User: The target is a gamma-glutamylcyclotransferase family protein from Synechococcaceae.

Target sequence: MFVYGSLKRGERFHHQLAGATFEGTAELQGLELYDLGPFPMAIANAQAETPVNGELYRLNAQQLQALDHFEGAPRLYQRTLHVLADCREAWVYLGTRQQVRFVRAIPSGCWRGSDRHQPAAREGQGNGQT

Starting antibody Fv, with heavy (HC) and light (LC) chains each numbered sequentially: VH: QVQLQESGPGLVKPSETLSLTCTVSGFSVSDFDLHWVRQAPGKGLEWLGVIEDDGTTTYNTPFTSRLTISVDTSKNQFSLKLSSVTAADTAVYYCAREEDLVIQHWGQGTLVTVSS VL: EIVLTQSPDFQSVTPKEKVTITCRASQSVNYFLHWYQQKPDQSPKLLIKHISALMSGIPSRFSGSGSGTDFTLTINSLEAEDAATYYCQQNHSYILTFGQGTKLEIK

The predicted pose of the binder on its target:
Amino acid sequence: MFVYGSLKRGERFHHQLAGATFEGTAELQGLELYDLGPFPMAIANAQAETPVNGELYRLNAQQLQALDHFEGAPRLYQRTLHVLADCREAWVYLGTRQQVRFVRAIPSGCWRGSDRHQPAAREGQGNGQT
Amino acid sequence: QVQLQESGPGLVKPSETLSLTCTVSGFSVSDFDLHWVRQAPGKGLEWLGVIEDDGTTTYNTPFTSRLTISVDTSKNQFSLKLSSVTAADTAVYYCAREEDLVIQHWGQGTLVTVSS
Amino acid sequence: EIVLTQSPDFQSVTPKEKVTITCRASQSVNYFLHWYQQKPDQSPKLLIKHISALMSGIPSRFSGSGSGTDFTLTINSLEAEDAATYYCQQNHSYILTFGQGTKLEIK
Repeated sequence: MFVYGSLKRGERFHHQLAGATFEGTAELQGLELYDLGPFPMAIANAQAETPVNGELYRLNAQQLQALDHFEGAPRLYQRTLHVLADCREAWVYLGTRQQVRFVRAIPSGCWRGSDRHQPAAREGQGNGQT
Repeated sequence: QVQLQESGPGLVKPSETLSLTCTVSGFSVSDFDLHWVRQAPGKGLEWLGVIEDDGTTTYNTPFTSRLTISVDTSKNQFSLKLSSVTAADTAVYYCAREEDLVIQHWGQGTLVTVSS
Repeated sequence: EIVLTQSPDFQSVTPKEKVTITCRASQSVNYFLHWYQQKPDQSPKLLIKHISALMSGIPSRFSGSGSGTDFTLTINSLEAEDAATYYCQQNHSYILTFGQGTKLEIK
């Protein structure tokens, strides 16, 4: 499983991966990353030039089923198989272009829950950063 | 500018079909997930169903046998039909559009009274 | 079906006070909990999407927090125009549900 959002180490929902084996950091090509505010959503784009940064975990079938339920799959996110640069296969939770039609992109491919920057002359956050 | 406007009869007899139309502007009905929500007088909000941009419908469980949501792309409208109505179906009916995975744009609502 | 239970059902409040409204889900809804405001004879208005993301044009005195099954809407310094009914709503399930509502009135 490749995770790029709130399931990463140090992120809000990392505990959903309790018992899974951490296999290291990775980059995944062919994805675009979008900022829904408290969480990100990646979509498939074979022509994307910037990789998405994330983490790899080994899951058993029960852990995978629990994670599908947590992610609201297949309605909210779809679990899709991708091939890494080293030819390993990894599951990834993806959205669709329609779901992110009006959502701001994350061109860096790096999402962090604590990295909510206040842009010049834009709104502050009511709850502070996490 | 996104706008939604409900229209239809304000009075429907018991056992008949309640039929409403939502006319939209500022977007195409084929490009968004479109919802119906109702509110009985003095009560809370009740979700009725959705029609997705691909025509797929999902209805709230109590309504699966009575509710039809459909789209007319040539008129840029979508509609609600609720069959076999009773006094319990008296409510303000809202059409609404989803954006960013959440219902965000609402019509003004139209009161439908079910009475003999 | 995911049941959303709000508390309190009704609250009479003095201006400038902090108001807290809770929403409890019968099962986890992840980030898919939203807050609406409805004034008498008006359509609902989306205040906060995805737990804590404040909608454009909504005053910063409104905030949302929580996770999993327990969520809170906070009005940090109540204004007279905040007198309304407030609803939480989830779309984690295919079947969308609303909380029963919380009516706020000004003392």

Model: Every structure and binding outcome here is a computational prediction, not a measurement.

User: The first step pairs HC D100Y with LC H50T. HC Asp100 rests against target Val103, and LC His50 against target Pro38 and Phe39. Do these mutations make the antibody a weaker predicted binder?

Model: Yes, weaker, so the starting design stays. Neither new side chain can be placed reliably. A short threonine may cover target Pro38 and Phe39 poorly, but either mutation could be responsible.

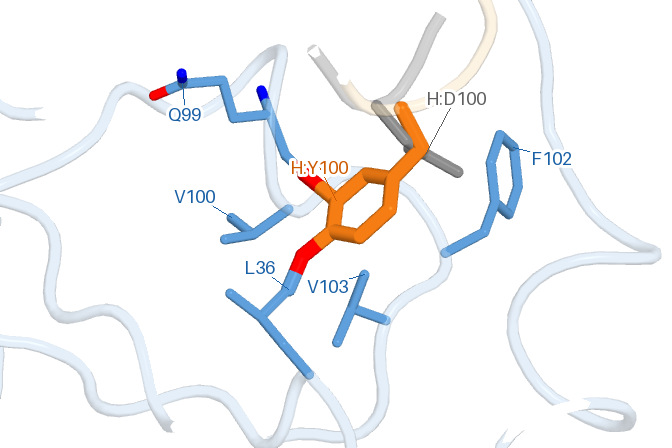
HC D100Y, with the old side chain gray, the new one orange, and target residues including Gln99, Phe102 and Val103 blue. These views use one predicted model apiece and draw its polar contacts as dashes; the text goes by what most predictions agree on, which may be fewer bonds.

User: Next come HC F32V and LC H92L. HC Phe32 touches target Phe102. LC His92 hydrogen-bonds to the backbone of target His69 and Phe70, and through its own backbone to target Arg75. Is predicted binding preserved?

Model: No, it's reduced, and both are dropped. The new contacts are uncertain. Valine offers less surface than phenylalanine, and leucine's side chain cannot hydrogen-bond, so each is a plausible cause.

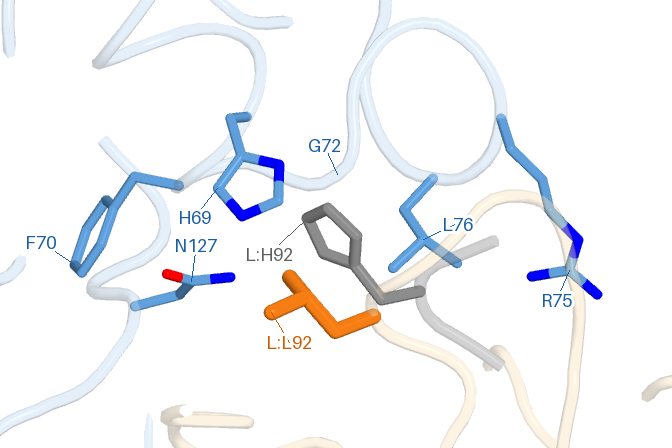
LC H92L near target His69, Phe70 and Arg75.

User: LC Asn91 and Ser93 both use their backbones to hydrogen-bond with target Arg75. Do LC N91D and S93I make a better predicted binder?

Model: No, a worse one, and neither is kept. The model leaves their placement unclear. Side chains influence a loop's shape, so either mutation might disturb these bonds even though only backbone atoms make them on the antibody side.

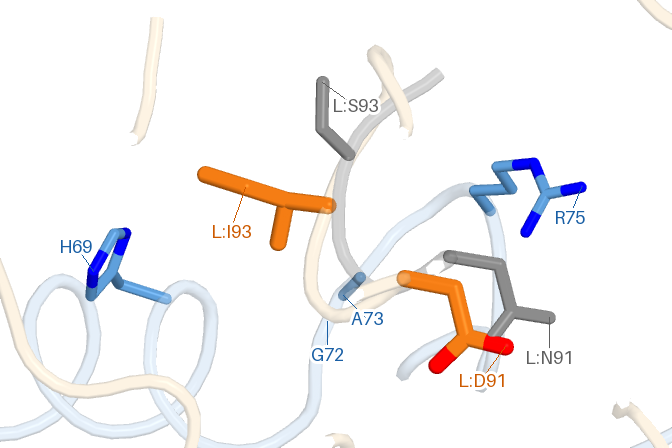
LC N91D and S93I beside target Gly72, Ala73 and Arg75.

User: Now take HC D100L with LC Y31Q. HC Asp100 contacts target Val103, while LC Tyr31 nestles among target Ser6, Arg12, Phe13, Pro38 and Phe39. Does the pair disrupt the modelled association?

Model: Yes, association is predicted to suffer, so the start remains the best design so far. Neither replacement has a dependable position. Losing the broadly engaged tyrosine ring is a likely cost, though its effect cannot be separated from the leucine's.

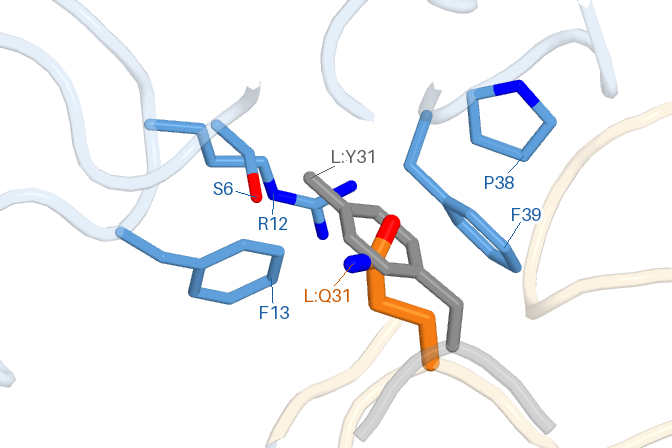
LC Y31Q among target Ser6, Arg12, Phe13, Pro38 and Phe39.

User: HC D100Q alone changes that same CDR-H3 aspartate beside target Val103. Does this variant lose predicted affinity?

Model: No, it is predicted to gain affinity and becomes the best design so far. HC Gln100 still lies against target Val103, while LC Phe32 loses contact with target Phe39. A neutral amide probably suits the nonpolar valine better than a charge does. Tyrosine and leucine are neutral too, but their partner mutations may have masked any benefit.

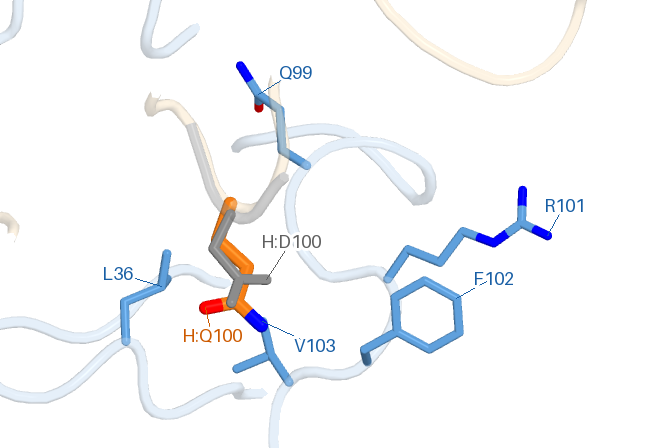
HC D100Q near target Arg101, Phe102 and Val103.

User: The neighboring HC Glu99 leans on target Phe102. After HC E99H, does predicted binding go down?

Model: Yes, it goes down sharply, and the glutamate stays. The histidine cannot be positioned with confidence, so the contacts don't explain the loss. Glutamate's charge or flexible shape may matter here.

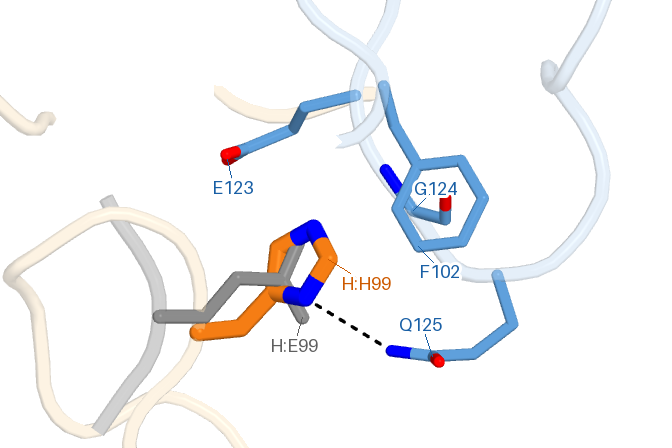
HC E99H with target Phe102, Glu123 and Gln125.

User: In CDR-L1, LC Asn30 touches target Phe70 and hydrogen-bonds to its backbone. Does LC N30W make a weaker predicted binder?

Model: Yes, far weaker, and it is discarded. Where the tryptophan sits is uncertain. Its bulky ring probably cannot reproduce a small amide's bond to this target helix.

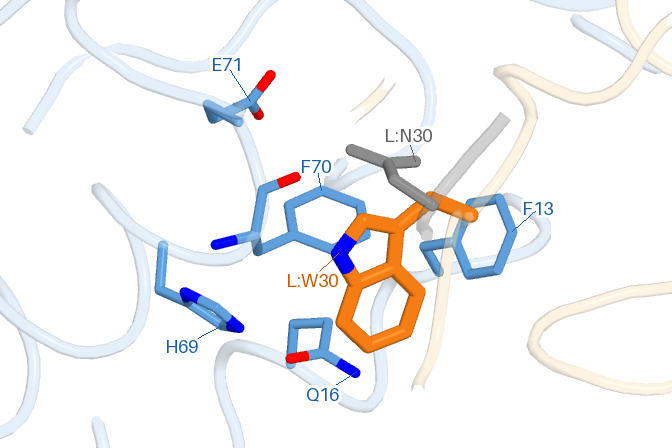
LC N30W near target Phe13, His69 and Phe70.

User: LC Ser52, in CDR-L2, only grazes target Pro38. Is predicted binding preserved with LC S52E?

Model: Preserved and improved, so the mutation is carried forward. LC Glu52 rests against target Pro38 and forms salt bridges with target Arg12 and Arg116. The longer, acidic side chain likely helps by reaching positive charges that serine cannot.

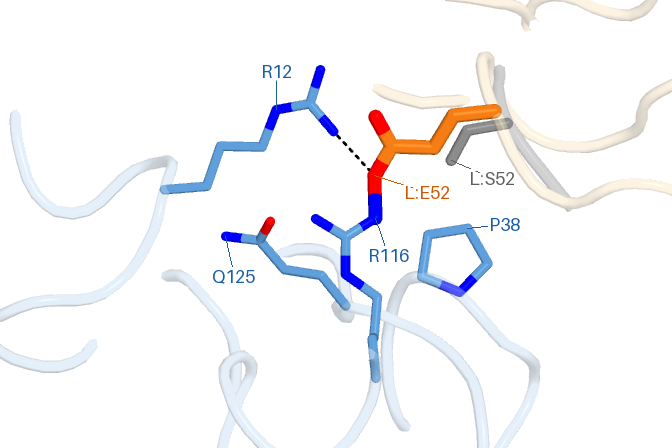
LC S52E with target Arg12, Pro38 and Arg116.

User: LC Asn30 keeps its contacts with target Phe70 and now also hydrogen-bonds to target Asn127. Does LC N30D make a better predicted binder?

Model: No, a far worse one, so the asparagine remains. No trustworthy contacts emerge for the aspartate. It is about the same size, but adds a charge and lacks the amide's hydrogen-bond donor. Together with the tryptophan result, this suggests the position needs a small, neutral donor.

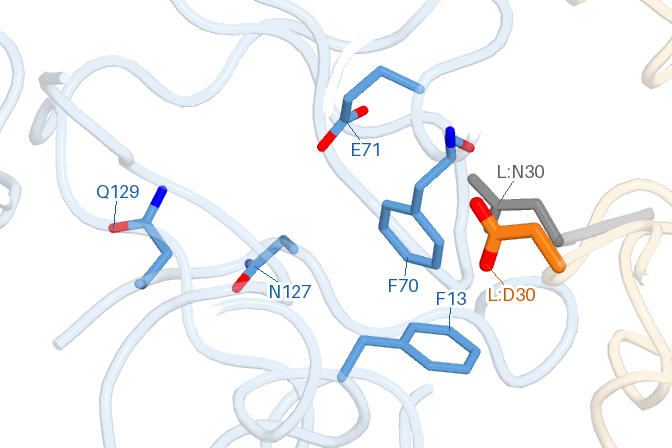
LC N30D near target Phe70, Glu71 and Asn127.

User: The next step combines HC Q104L and LC Y94S. HC Gln104 has no consistent contact with the target, and LC Tyr94 lies along target Arg75. Do they disrupt the modelled association?

Model: No, association is predicted to improve, and both are kept. HC Leu104 makes no lasting contact either, and LC Ser94 only brushes target Arg75. The contacts don't explain the gain, and neither mutation can be credited alone.

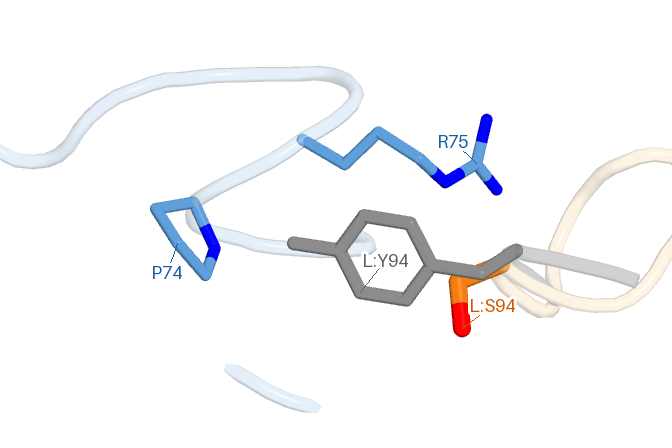
LC Y94S beside target Pro74 and Arg75.

User: What about LC H50Y with LC L96Y? LC His50 sits against target Pro38 and Phe39, while LC Leu96 has no stable hold on the target. Does the variant lose predicted affinity?

Model: No, predicted affinity rises, making this the best design so far. LC Tyr50 keeps the histidine's contacts and extends to target Leu36, while LC Tyr96 skims target Arg75. Elsewhere, HC Phe32 regains a lapsed contact with target Phe102, and LC Ala53 meets target Pro38. Fuller coverage of the nonpolar patch by the larger ring is a plausible reason, though either mutation may contribute.

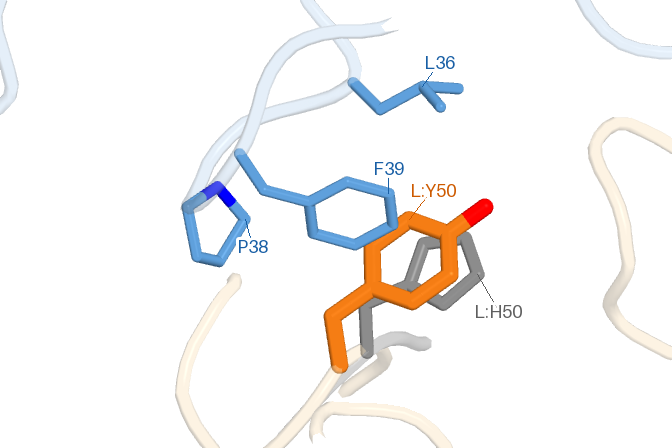
LC H50Y with target Leu36, Pro38 and Phe39.

User: Consider LC E52V with LC H92W. LC Glu52 currently forms a salt bridge with target Arg12 and touches target Pro38. LC His92 still bonds to the backbone of target His69 and Phe70, and to target Arg75. Does predicted binding go down?

Model: Yes, it falls steeply, and both are dropped. LC Val52 still touches target Pro38 but cannot form the salt bridge. LC Trp92 keeps the backbone bond to target Arg75, but trades the other hydrogen bonds for packing against target His69, Gly72 and Leu76. HC Gln100 also loses a hydrogen bond to the backbone of target Arg101, and LC Tyr50 no longer reaches target Leu36. Added nonpolar contact apparently cannot replace these polar interactions, although each mutation's share is unknown.

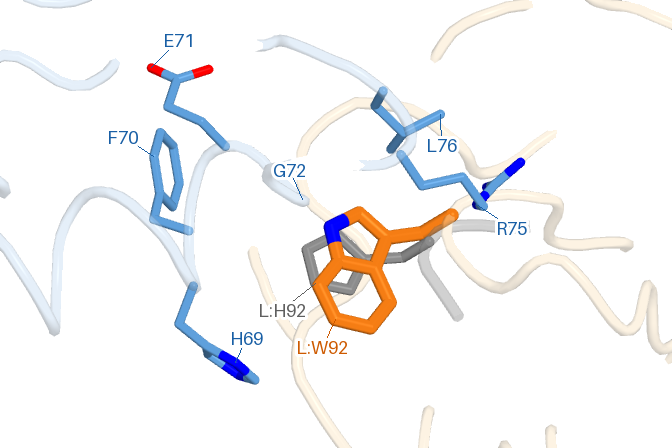
LC H92W among target His69, Phe70, Gly72, Arg75 and Leu76.

User: HC Asp33, in CDR-H1, makes only glancing contact with target Gln98. Does HC D33S make a weaker predicted binder?

Model: No, predicted binding is about unchanged, and the aspartate stays. HC Ser33 has no persistent target contact, while the backbone of HC Asp31 gains a hydrogen bond to target Gln98. These small changes may offset each other.

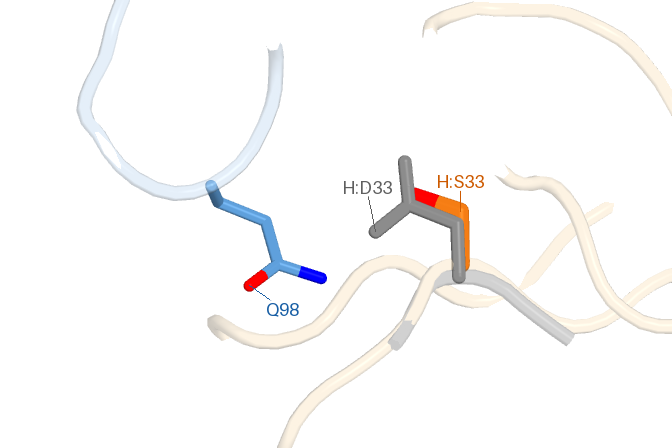
HC D33S near target Gln98.

User: LC Phe32, in CDR-L1, now contacts both target Phe39 and Leu76. Is predicted binding preserved with LC F32W?

Model: Preserved and improved, so it is kept. LC Trp32 touches the same residues, and HC Leu101 now reaches target Leu76 as well. The larger ring probably fills this hydrophobic space more snugly.

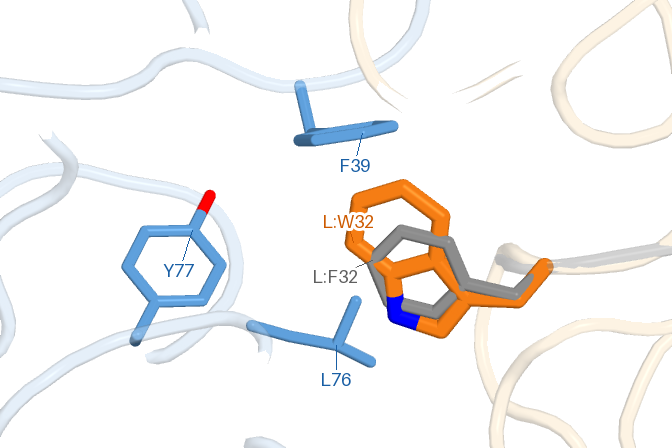
LC F32W with target Phe39, Leu76 and Tyr77.

User: Which design is best overall?

Model: The one carrying HC D100Q and Q104L with LC F32W, H50Y, S52E, Y94S and L96Y. It is predicted to bind far better than the start, and its interface is modelled with confidence.

Its sequence: VH: QVQLQESGPGLVKPSETLSLTCTVSGFSVSDFDLHWVRQAPGKGLEWLGVIEDDGTTTYNTPFTSRLTISVDTSKNQFSLKLSSVTAADTAVYYCAREEQLVILHWGQGTLVTVSS VL: EIVLTQSPDFQSVTPKEKVTITCRASQSVNYWLHWYQQKPDQSPKLLIKYIEALMSGIPSRFSGSGSGTDFTLTINSLEAEDAATYYCQQNHSSIYTFGQGTKLEIK

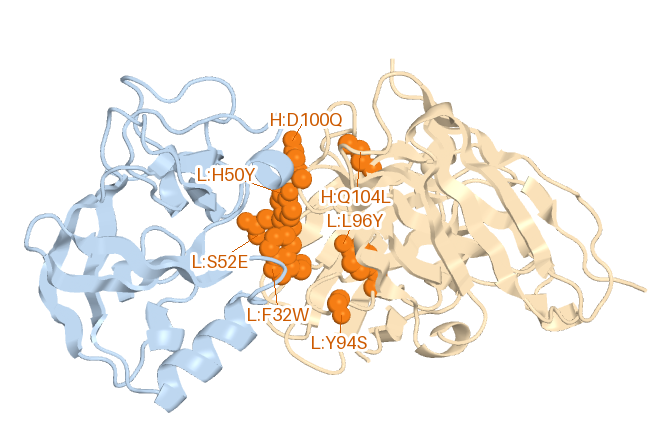
The whole final complex, with the target pale blue, the antibody pale orange, and side chains that differ from the start as orange spheres.

User: What does this target want from a binder?

Model: The predictions favor aromatic rings around target Pro38 and Phe39. LC Tyr31 also spans toward target Arg12 and Phe13, LC Trp32 toward target Leu76, and LC Tyr50 toward target Leu36. Beside this patch they favor an acid, LC Glu52, paired with target Arg12 and Arg116.

The helical backbone at target His69 and Phe70 appears best served by compact hydrogen-bonding side chains, LC Asn30 and His92. Target Arg75 is held by the backbone of LC residues 91 to 93, so that loop's shape is probably worth preserving.

Along target Gln98 to Val103, the predictions favor keeping aromatic HC Phe32, acidic HC Glu99 and nonpolar HC Leu101, with neutral HC Gln100 in place of aspartate.

They argue most directly against tryptophan or aspartate at LC 30 and histidine at HC 99. On the less certain evidence of paired mutations, they also discourage removing the rings at HC 32, LC 31 and LC 50, or swapping the polar side chains at LC 52 and LC 92 for hydrophobic ones.